Scientist: The target is a calcium-binding protein from Bacillaceae, or possibly one domain of it: MLNITKDLTDEFDIGRNWISIIQESVTFPFKAEVGDWQEWGSPVQEGDQVKVHRIDDFYDNLYGLIVNTRLGRKKYHLPLVDLEPIDLSKEQAAVIDDYKVWFSNR

The starting binder is a nanobody: EVQLVESGGGLVQPGGSLRLSCAASGGTISNSDIGWFRQAPGKEREFVAAINLILSYIAYADSVKGRFTISADNSKNTAYLQMNSLKPEDTAVYYCAKQTSRNSADWGQGTLVTVSS

Backbone model:
Amino acid sequence: MLNITKDLTDEFDIGRNWISIIQESVTFPFKAEVGDWQEWGSPVQEGDQVKVHRIDDFYDNLYGLIVNTRLGRKKYHLPLVDLEPIDLSKEQAAVIDDYKVWFSNR
Amino acid sequence: EVQLVESGGGLVQPGGSLRLSCAASGGTISNSDIGWFRQAPGKEREFVAAINLILSYIAYADSVKGRFTISADNSKNTAYLQMNSLKPEDTAVYYCAKQTSRNSADWGQGTLVTVSS
Repeated sequence: MLNITKDLTDEFDIGRNWISIIQESVTFPFKAEVGDWQEWGSPVQEGDQVKVHRIDDFYDNLYGLIVNTRLGRKKYHLPLVDLEPIDLSKEQAAVIDDYKVWFSNR
Repeated sequence: EVQLVESGGGLVQPGGSLRLSCAASGGTISNSDIGWFRQAPGKEREFVAAINLILSYIAYADSVKGRFTISADNSKNTAYLQMNSLKPEDTAVYYCAKQTSRNSADWGQGTLVTVSS
């Protein structure tokens, strides 16, 4: 269980720990579907299926963890919270879900 | 809440150019879409351009592609809209906005651009 804190410094530390946890626990690449959160200029649409190749070594306080993905030949940086894994084991998908719950309550 | 102040609007002849600025305070422009919208009298507000520095993309409305360029300078916490080859139909109040959620944004007060002979 990650330690939850309200301090911005602690939030970034916890966010970076999630990078390590996910890299160690989740098989890359994996397939995911883009959810219903979309930025005005987003190059992807709800329902697009992407292949998630890796996590950036960076935590953002608005987007959280950012992953490098492919949609066909094109590469996109997308927030992990906006993606629903399709082809991970139940245990691996639960790690992603635990991250999303933490990020939602951070 | 990020406060946004637009500047650079004015009167310009067709074919001319203007550069709009959007200075932000109380937050960074680097971690969400920051964009430009415009509203002509009697019309709905419409998307013009957006940039996202974290997710590394730029988008334009079809009506402005090739004529307008959005950019941002993190060191000045400011976004810009370079508008070239202006047409009378570009006449509008231009708004800077920073997206805070799917349906929410912080908005500037707008700057008027008039393209007229």

How does it sit?

Colleague: All structures and binding effects here are computed with a model, and none is measured. Numbering runs sequentially along each chain, with no antibody scheme.

The target's Trp40 lies against the binder's Asp33, Phe37, Phe47, Ala97, Gln99 and Ala105. In CDR1, Asp33 also hydrogen-bonds to the target's backbone at Trp40 and Gly41, close to the like charge of Glu39. In CDR2, Asn52, Ile54 and Leu55 gather around the target's Tyr63, while CDR3 reaches its Asp36 and Trp37.

Scientist: What happens if the binder takes three swaps: asparagine 52 to serine, threonine 100 to tryptophan and arginine 102 to tyrosine?

Colleague: They are predicted to impair binding severely. The shorter Ser52 loses the hydrogen bond to the target's Tyr63, Tyr102 loses the one to its Asp36 backbone, and Trp100 only grazes its Leu62. The binder's Asp33 also trades its backbone bonds for one to Tyr63. No single swap can be blamed.

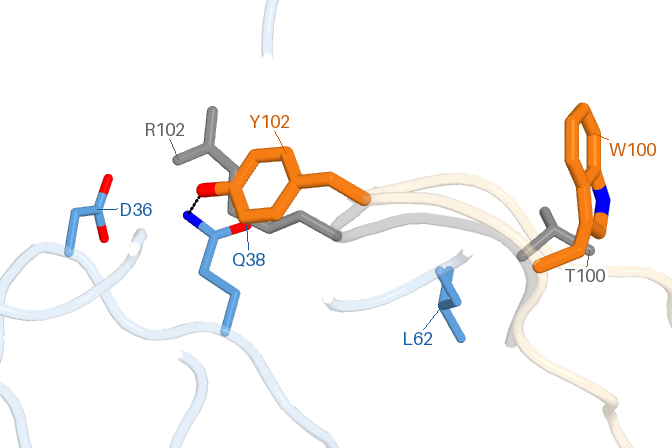
Arginine 102 to tyrosine and threonine 100 to tryptophan near Asp36, Gln38 and Leu62, with the old binder overlaid on the new pose, old side chains gray, new ones orange and target residues blue. The close-ups each come from a single predicted structure, whose polar contacts are dashed; only those that persist from model to model count as bonds in the text.

Scientist: And leucine 55 to tyrosine alone?

Colleague: Predicted binding is greatly impaired. Leu55 nestles among the target's Tyr63, Ile66, His77, Leu78 and Pro79, whereas the mutant cannot be placed reliably. A large, rigid ring may fit that space poorly.

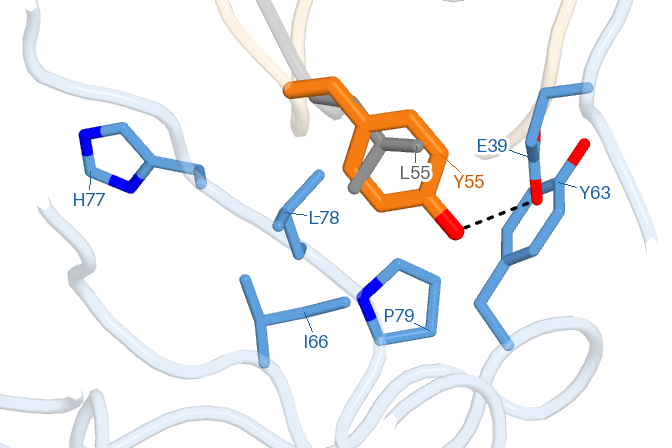
Leucine 55 to tyrosine, with the target's Tyr63, Ile66, His77 and Pro79.

Scientist: What about aspartate 33 to glutamate, isoleucine 54 to tyrosine and leucine 55 to phenylalanine?

Colleague: That mutant is predicted to impair binding heavily. Its placement is uncertain, so I can't describe new contacts. It keeps a negative charge at the position beside the target's Glu39 and enlarges both residues resting on its Tyr63.

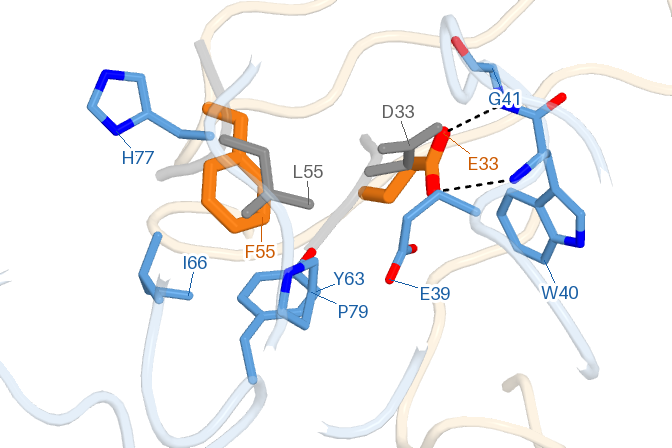
Leucine 55 to phenylalanine and aspartate 33 to glutamate, with the target's Glu39, Trp40 and Tyr63.

Scientist: Suppose we change serine 32 to asparagine, glycine 35 to asparagine and isoleucine 54 to valine.

Colleague: Predicted binding is essentially unchanged. Asn32 has no lasting contact, Asn35 meets the target's Trp40, and Val54 keeps its Tyr63 while exchanging Phe58 for Asp60. The binder's Asp33 loses its backbone bonds, so gains and losses may cancel. The starting design remains the current lead.

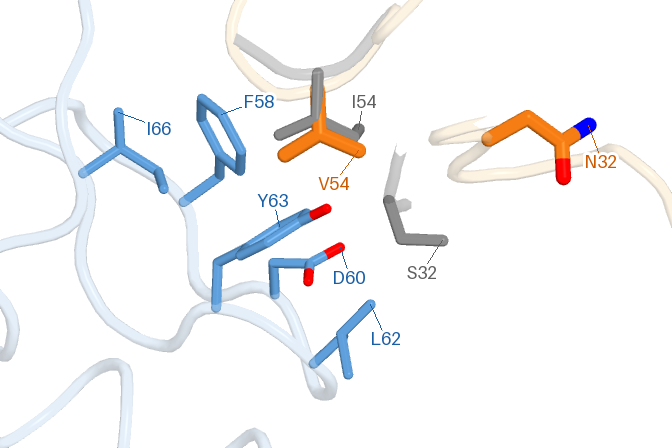
Isoleucine 54 to valine and serine 32 to asparagine, with the target's Phe58, Asp60, Leu62 and Tyr63.

Scientist: Does isoleucine 34 to valine matter?

Colleague: It leaves predicted binding about the same. Either residue only brushes the target's Trp40, so the missing methyl group probably matters little. The swap isn't kept.

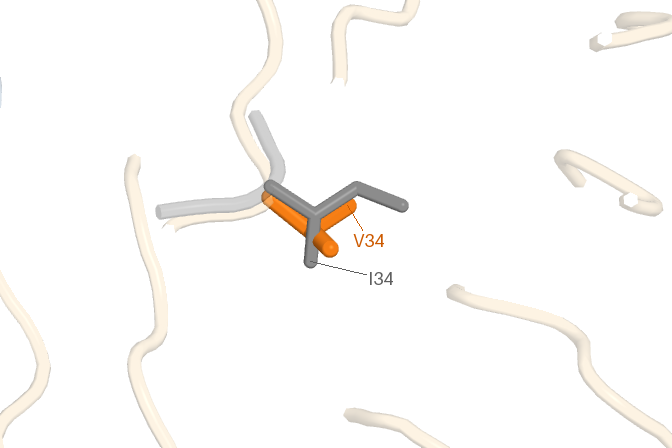
Isoleucine 34 to valine, with no target residue near enough to draw.

Scientist: How about asparagine 31 to phenylalanine, alanine 50 to proline and alanine 97 to leucine?

Colleague: A large impairment of binding is predicted. Phe31 gives up asparagine's hydrogen bond to the target's Asn61 and its contact with Leu62. Pro50 makes no stable contact, and Leu97 still meets the target's Trp40. The pose shifts, giving the binder's Arg102 a salt bridge to the target's Glu39 but pulling Asp33 off Trp40.

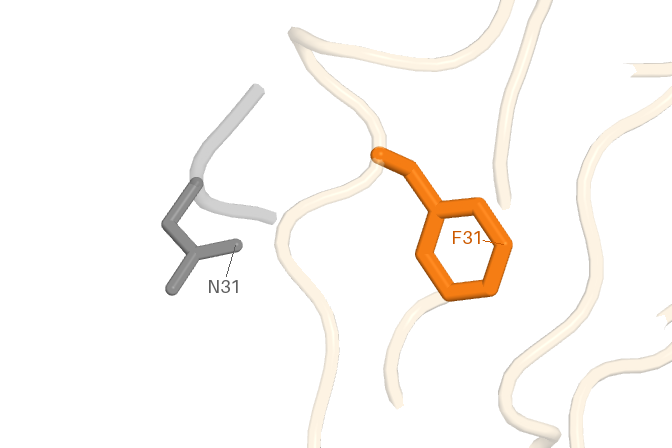
Asparagine 31 to phenylalanine, with the old binder overlaid on the new pose and no target residue near enough to draw.

Scientist: And isoleucine 54 to tryptophan?

Colleague: This is predicted to impair binding sharply. Ile54 rests against the target's Phe58 and Tyr63, but with tryptophan no dependable arrangement emerges. Since valine is tolerated in an earlier mutant, bulk is a plausible cause.

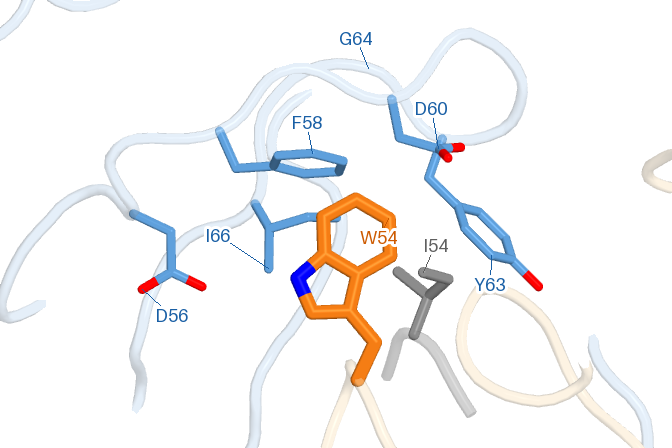
Isoleucine 54 to tryptophan, with the target's Phe58, Asp60, Tyr63 and Ile66.

Scientist: What of aspartate 33 to glycine, glycine 35 to aspartate and leucine 55 to tyrosine?

Colleague: Binding is predicted to be greatly impaired, and the pose is unresolved. The mutant removes one side chain from beside the target's Trp40 and adds a charge nearby. Tyr55 does comparable harm alone, though, so we learn little about the other swaps.

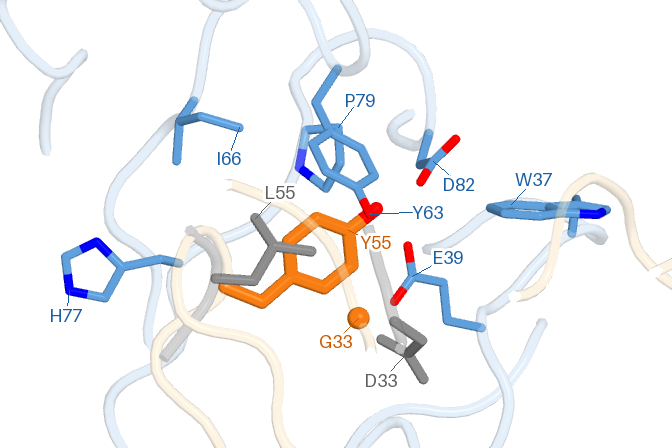
Leucine 55 to tyrosine and aspartate 33 to glycine, with the target's Glu39, Tyr63, Ile66 and Pro79.

Scientist: And leucine 55 to phenylalanine by itself?

Colleague: It is predicted to impair binding badly. Leucine's fit among the target's Tyr63, Ile66 and Pro79 gives way to an uncertain placement. Phenylalanine lacks tyrosine's hydroxyl, which suggests the ring itself is the trouble.

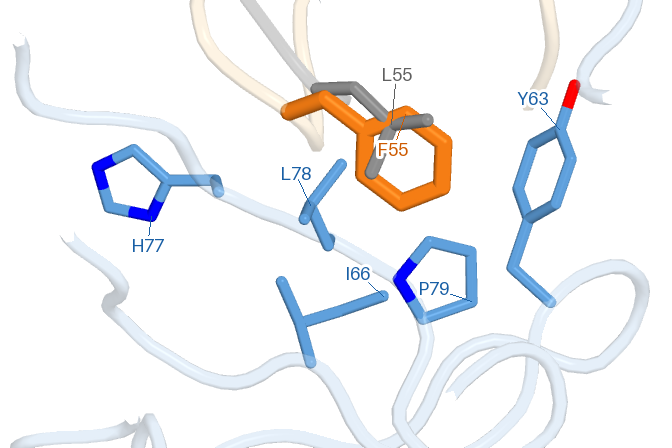
Leucine 55 to phenylalanine, with the target's Tyr63, Ile66, His77, Leu78 and Pro79.

Scientist: What does aspartate 33 to glutamine do?

Colleague: It is predicted to improve binding, and becomes the current lead. Aspartate puts a negative charge beside the target's Glu39. Neutral Gln33 hydrogen-bonds to that glutamate while keeping the contact and backbone bond with Trp40, and the binder's Gln99 bonds to Glu39 too. Replacing repulsion with a hydrogen-bond donor probably explains the gain.

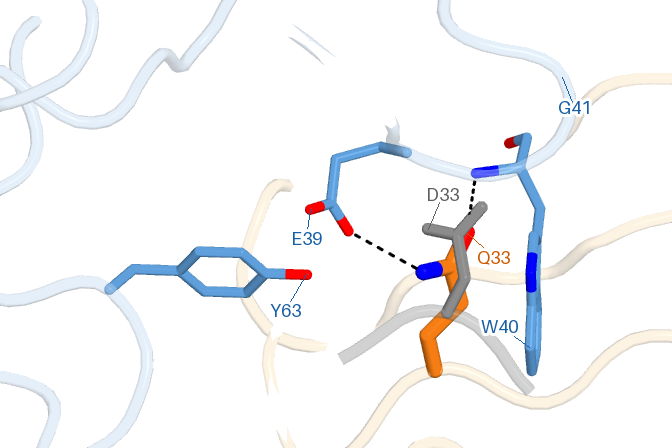
Aspartate 33 to glutamine, with the target's Glu39, Trp40, Gly41 and Tyr63.

Scientist: On that background, what about asparagine 52 to tryptophan, isoleucine 54 to phenylalanine and alanine 105 to tryptophan?

Colleague: Together they are predicted to impair binding severely. In the current lead, Asn52 and Ile54 meet the target's Tyr63, and Ala105 its Trp40. The mutant has no trustworthy pose, perhaps because the added rings crowd those spots.

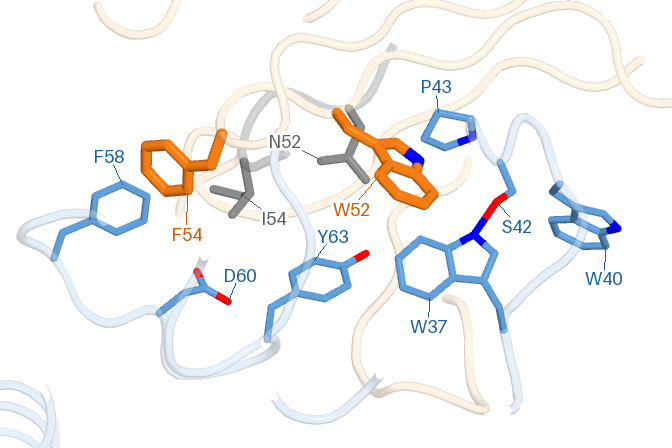
Asparagine 52 to tryptophan and isoleucine 54 to phenylalanine, with the target's Trp40, Phe58, Asp60 and Tyr63.

Scientist: And asparagine 52 to tryptophan with lysine 98 to isoleucine and serine 101 to methionine?

Colleague: Again, predicted binding is strongly impaired. Trp52 leans on the target's Tyr63 without asparagine's hydrogen bond, and the binder's Ile54 and Leu55 both lose that tyrosine. Positions 98 and 101 stay peripheral. Trp52 may be displacing its neighbours, though it isn't tested alone.

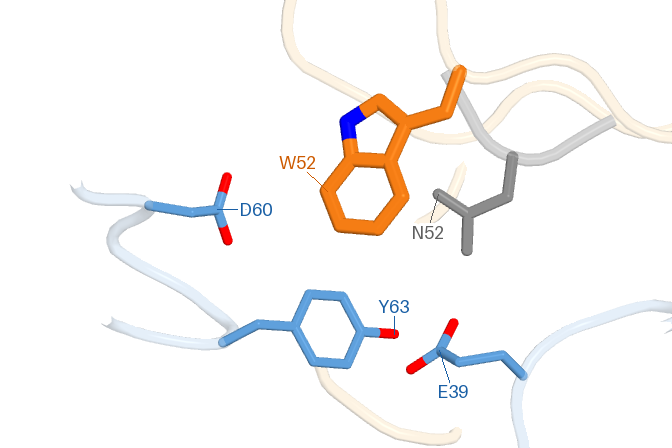
Asparagine 52 to tryptophan, with the target's Glu39, Asp60 and Tyr63.

Scientist: How do isoleucine 34 to valine, tyrosine 57 to histidine and alanine 105 to proline fare?

Colleague: They are predicted to impair binding. Position 57 trades its bond to the target's Trp40 backbone for bonds to Glu39 and the His77 backbone. Val34 and Pro105 touch much as before, but the binder's Gln33 and Gln99 lose their bonds to Glu39, which may offset those gains.

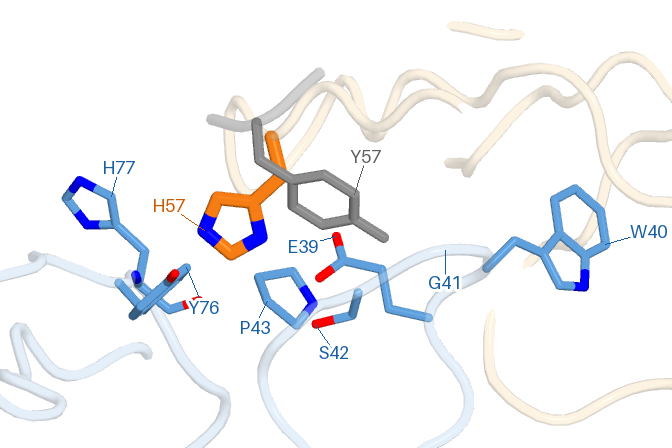
Tyrosine 57 to histidine, with the target's Glu39, Trp40, Tyr76 and His77.

Scientist: What about asparagine 52 to aspartate, tyrosine 57 to histidine and serine 101 to lysine?

Colleague: The prediction is impaired binding. Asp52 still bonds to the target's Tyr63, and Lys101 hardly reaches its Leu62. His57 keeps the target's Pro43 but loses the Trp40 backbone bond, and the binder's Gln33 lets go of Glu39. Another acid on this acidic surface may also contribute.

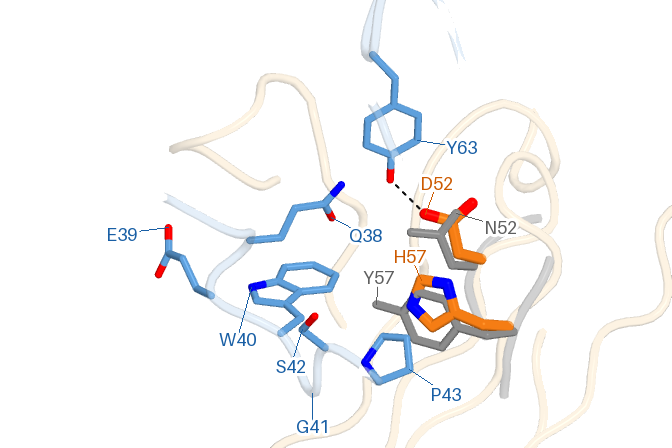
Tyrosine 57 to histidine and asparagine 52 to aspartate, with the target's Glu39, Trp40, Pro43 and Tyr63.

Scientist: And asparagine 52 to lysine, leucine 55 to isoleucine and arginine 102 to tyrosine?

Colleague: This set is predicted to impair binding greatly, leaving the pose in doubt. In the current lead, Arg102 forms salt bridges with the target's Glu39 and Asp82, which tyrosine cannot do. The other swaps alter two partners of its Tyr63, so the cause could lie in several places.

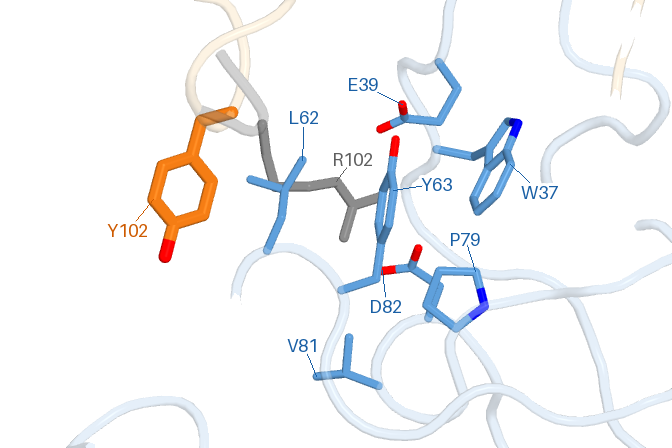
Arginine 102 to tyrosine, with the mutant overlaid on the earlier design's pose near the target's Glu39, Leu62, Tyr63 and Asp82.

Scientist: Consider serine 56 to arginine, glutamine 99 to glutamate and asparagine 103 to arginine.

Colleague: Binding is predicted to improve, and all three carry into the current lead. The original residues at 56 and 103 make little contact. Now Arg56 forms a salt bridge with the target's Asp56 and lies against its His77, while Arg103 pairs with its Asp36. Glu99 keeps a bond to the target's Tyr63 but brings like charge near Glu39, which loses its bonds from positions 33 and 99. The salt bridges may outweigh that, though no swap is isolated here.

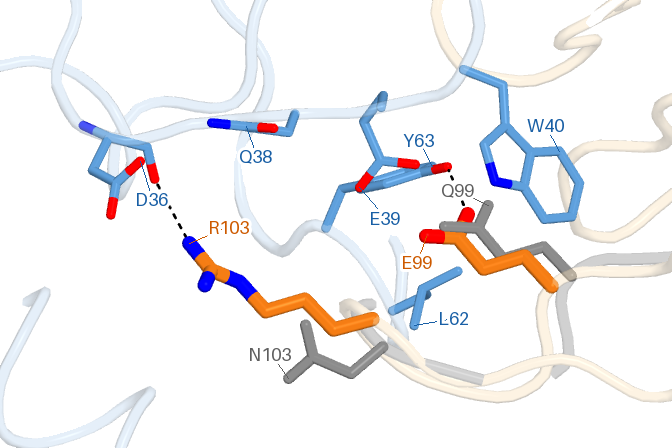
Glutamine 99 to glutamate and asparagine 103 to arginine, with the target's Asp36, Glu39 and Tyr63.

Scientist: From there, what about serine 32 to glycine, leucine 53 to glutamine and tyrosine 57 to serine?

Colleague: These are predicted to improve binding, making this mutant the current lead. Positions 32 and 53 contribute little contact before or after. Ser57 abandons tyrosine's contacts along the target's Trp40 to Pro43 and bonds to its Glu39, as the binder's Asn52 now does. That glutamate is no longer close to the binder's Glu99, although it loses the bridge from Arg102. More neutral partners for Glu39 may be the benefit, but the credit belongs to the set.

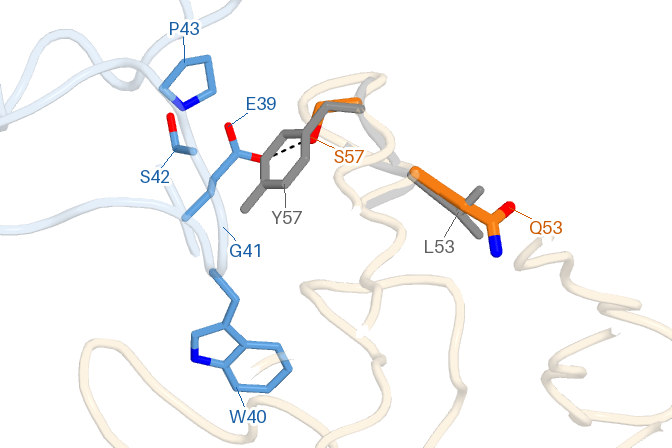
Tyrosine 57 to serine and leucine 53 to glutamine, with the target's Glu39, Trp40, Gly41 and Pro43.

Scientist: And leucine 55 to phenylalanine, serine 57 to histidine and arginine 103 to valine?

Colleague: Predicted binding is heavily impaired. Phe55 retains most of leucine's contacts, and His57 still bonds to the target's Glu39. However, Val103 cannot bridge to its Asp36, and the binder's Arg56 loses the target's Asp56. Both losses could matter, as could Phe55, given its earlier result alone.

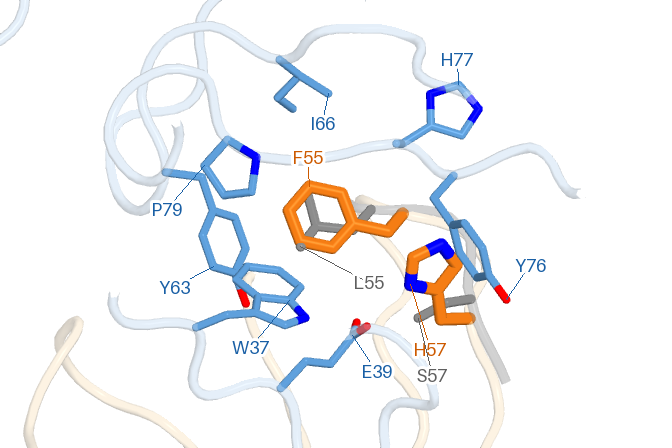
Leucine 55 to phenylalanine and serine 57 to histidine, with the target's Glu39, Tyr63, Ile66 and His77.

Scientist: What does arginine 103 to asparagine do alone?

Colleague: Predicted binding stays about level, and the swap isn't kept. Asn103 exchanges the salt bridge to the target's Asp36 and contact with Trp37 for a hydrogen bond to its Gln38. That bridge therefore looks replaceable.

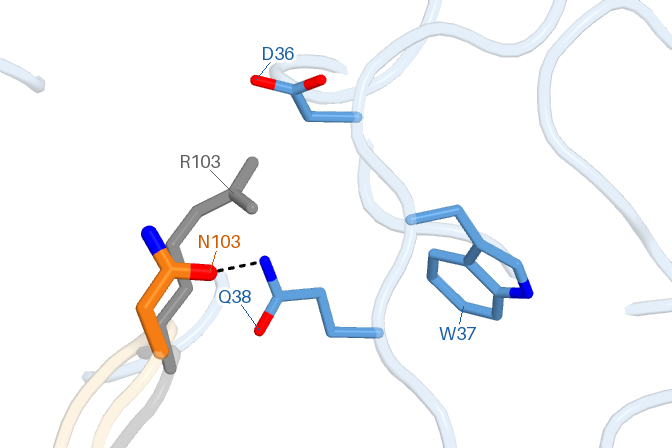
Arginine 103 to asparagine, with the target's Asp36, Trp37 and Gln38.

Scientist: Which design comes out best overall?

Colleague: The current lead, with Gly32, Gln33, Gln53, Arg56, Ser57, Glu99 and Arg103: EVQLVESGGGLVQPGGSLRLSCAASGGTISNGQIGWFRQAPGKEREFVAAINQILRSIAYADSVKGRFTISADNSKNTAYLQMNSLKPEDTAVYYCAKETSRRSADWGQGTLVTVSS

Its interface is confidently modelled, and it is predicted to improve binding greatly over the start.

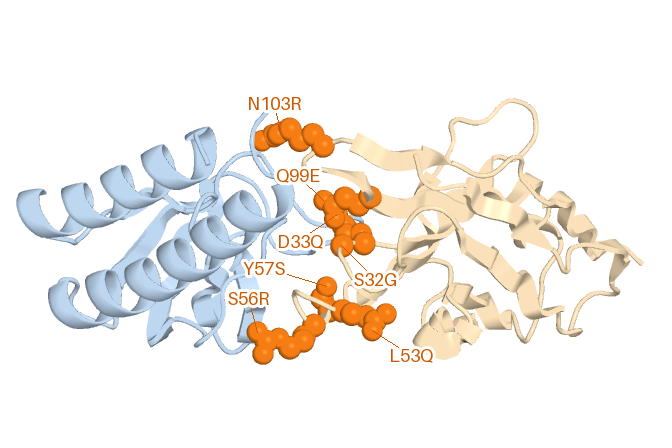
The whole final complex, with the target pale blue, the binder pale orange and side chains that differ from the start as orange spheres.

Scientist: So what does this target want from a binder?

Colleague: The predictions favor enclosing its Trp40 with the binder's Gln33, Phe37, Phe47, Glu99 and alanines 50, 97 and 105. Around its Tyr63, they favor a small hydrogen-bonding residue at 52 and aliphatic ones next door: isoleucine or perhaps valine at 54, and leucine at 55.

Near its Glu39, they favor neutral polar side chains such as Gln33, Asn52 and Ser57, with only Gln33 supported by a single swap. Binder arginines at 56 and 102 complement the target's Asp56 and Asp82, while 103 accepts arginine or asparagine.

The clearest things to avoid are aromatic rings at 55, tryptophan at 54 and aspartate at 33. Bulk at 52, histidine at 57 and tyrosine at 102 also look unfavorable, though that evidence comes only from combined swaps.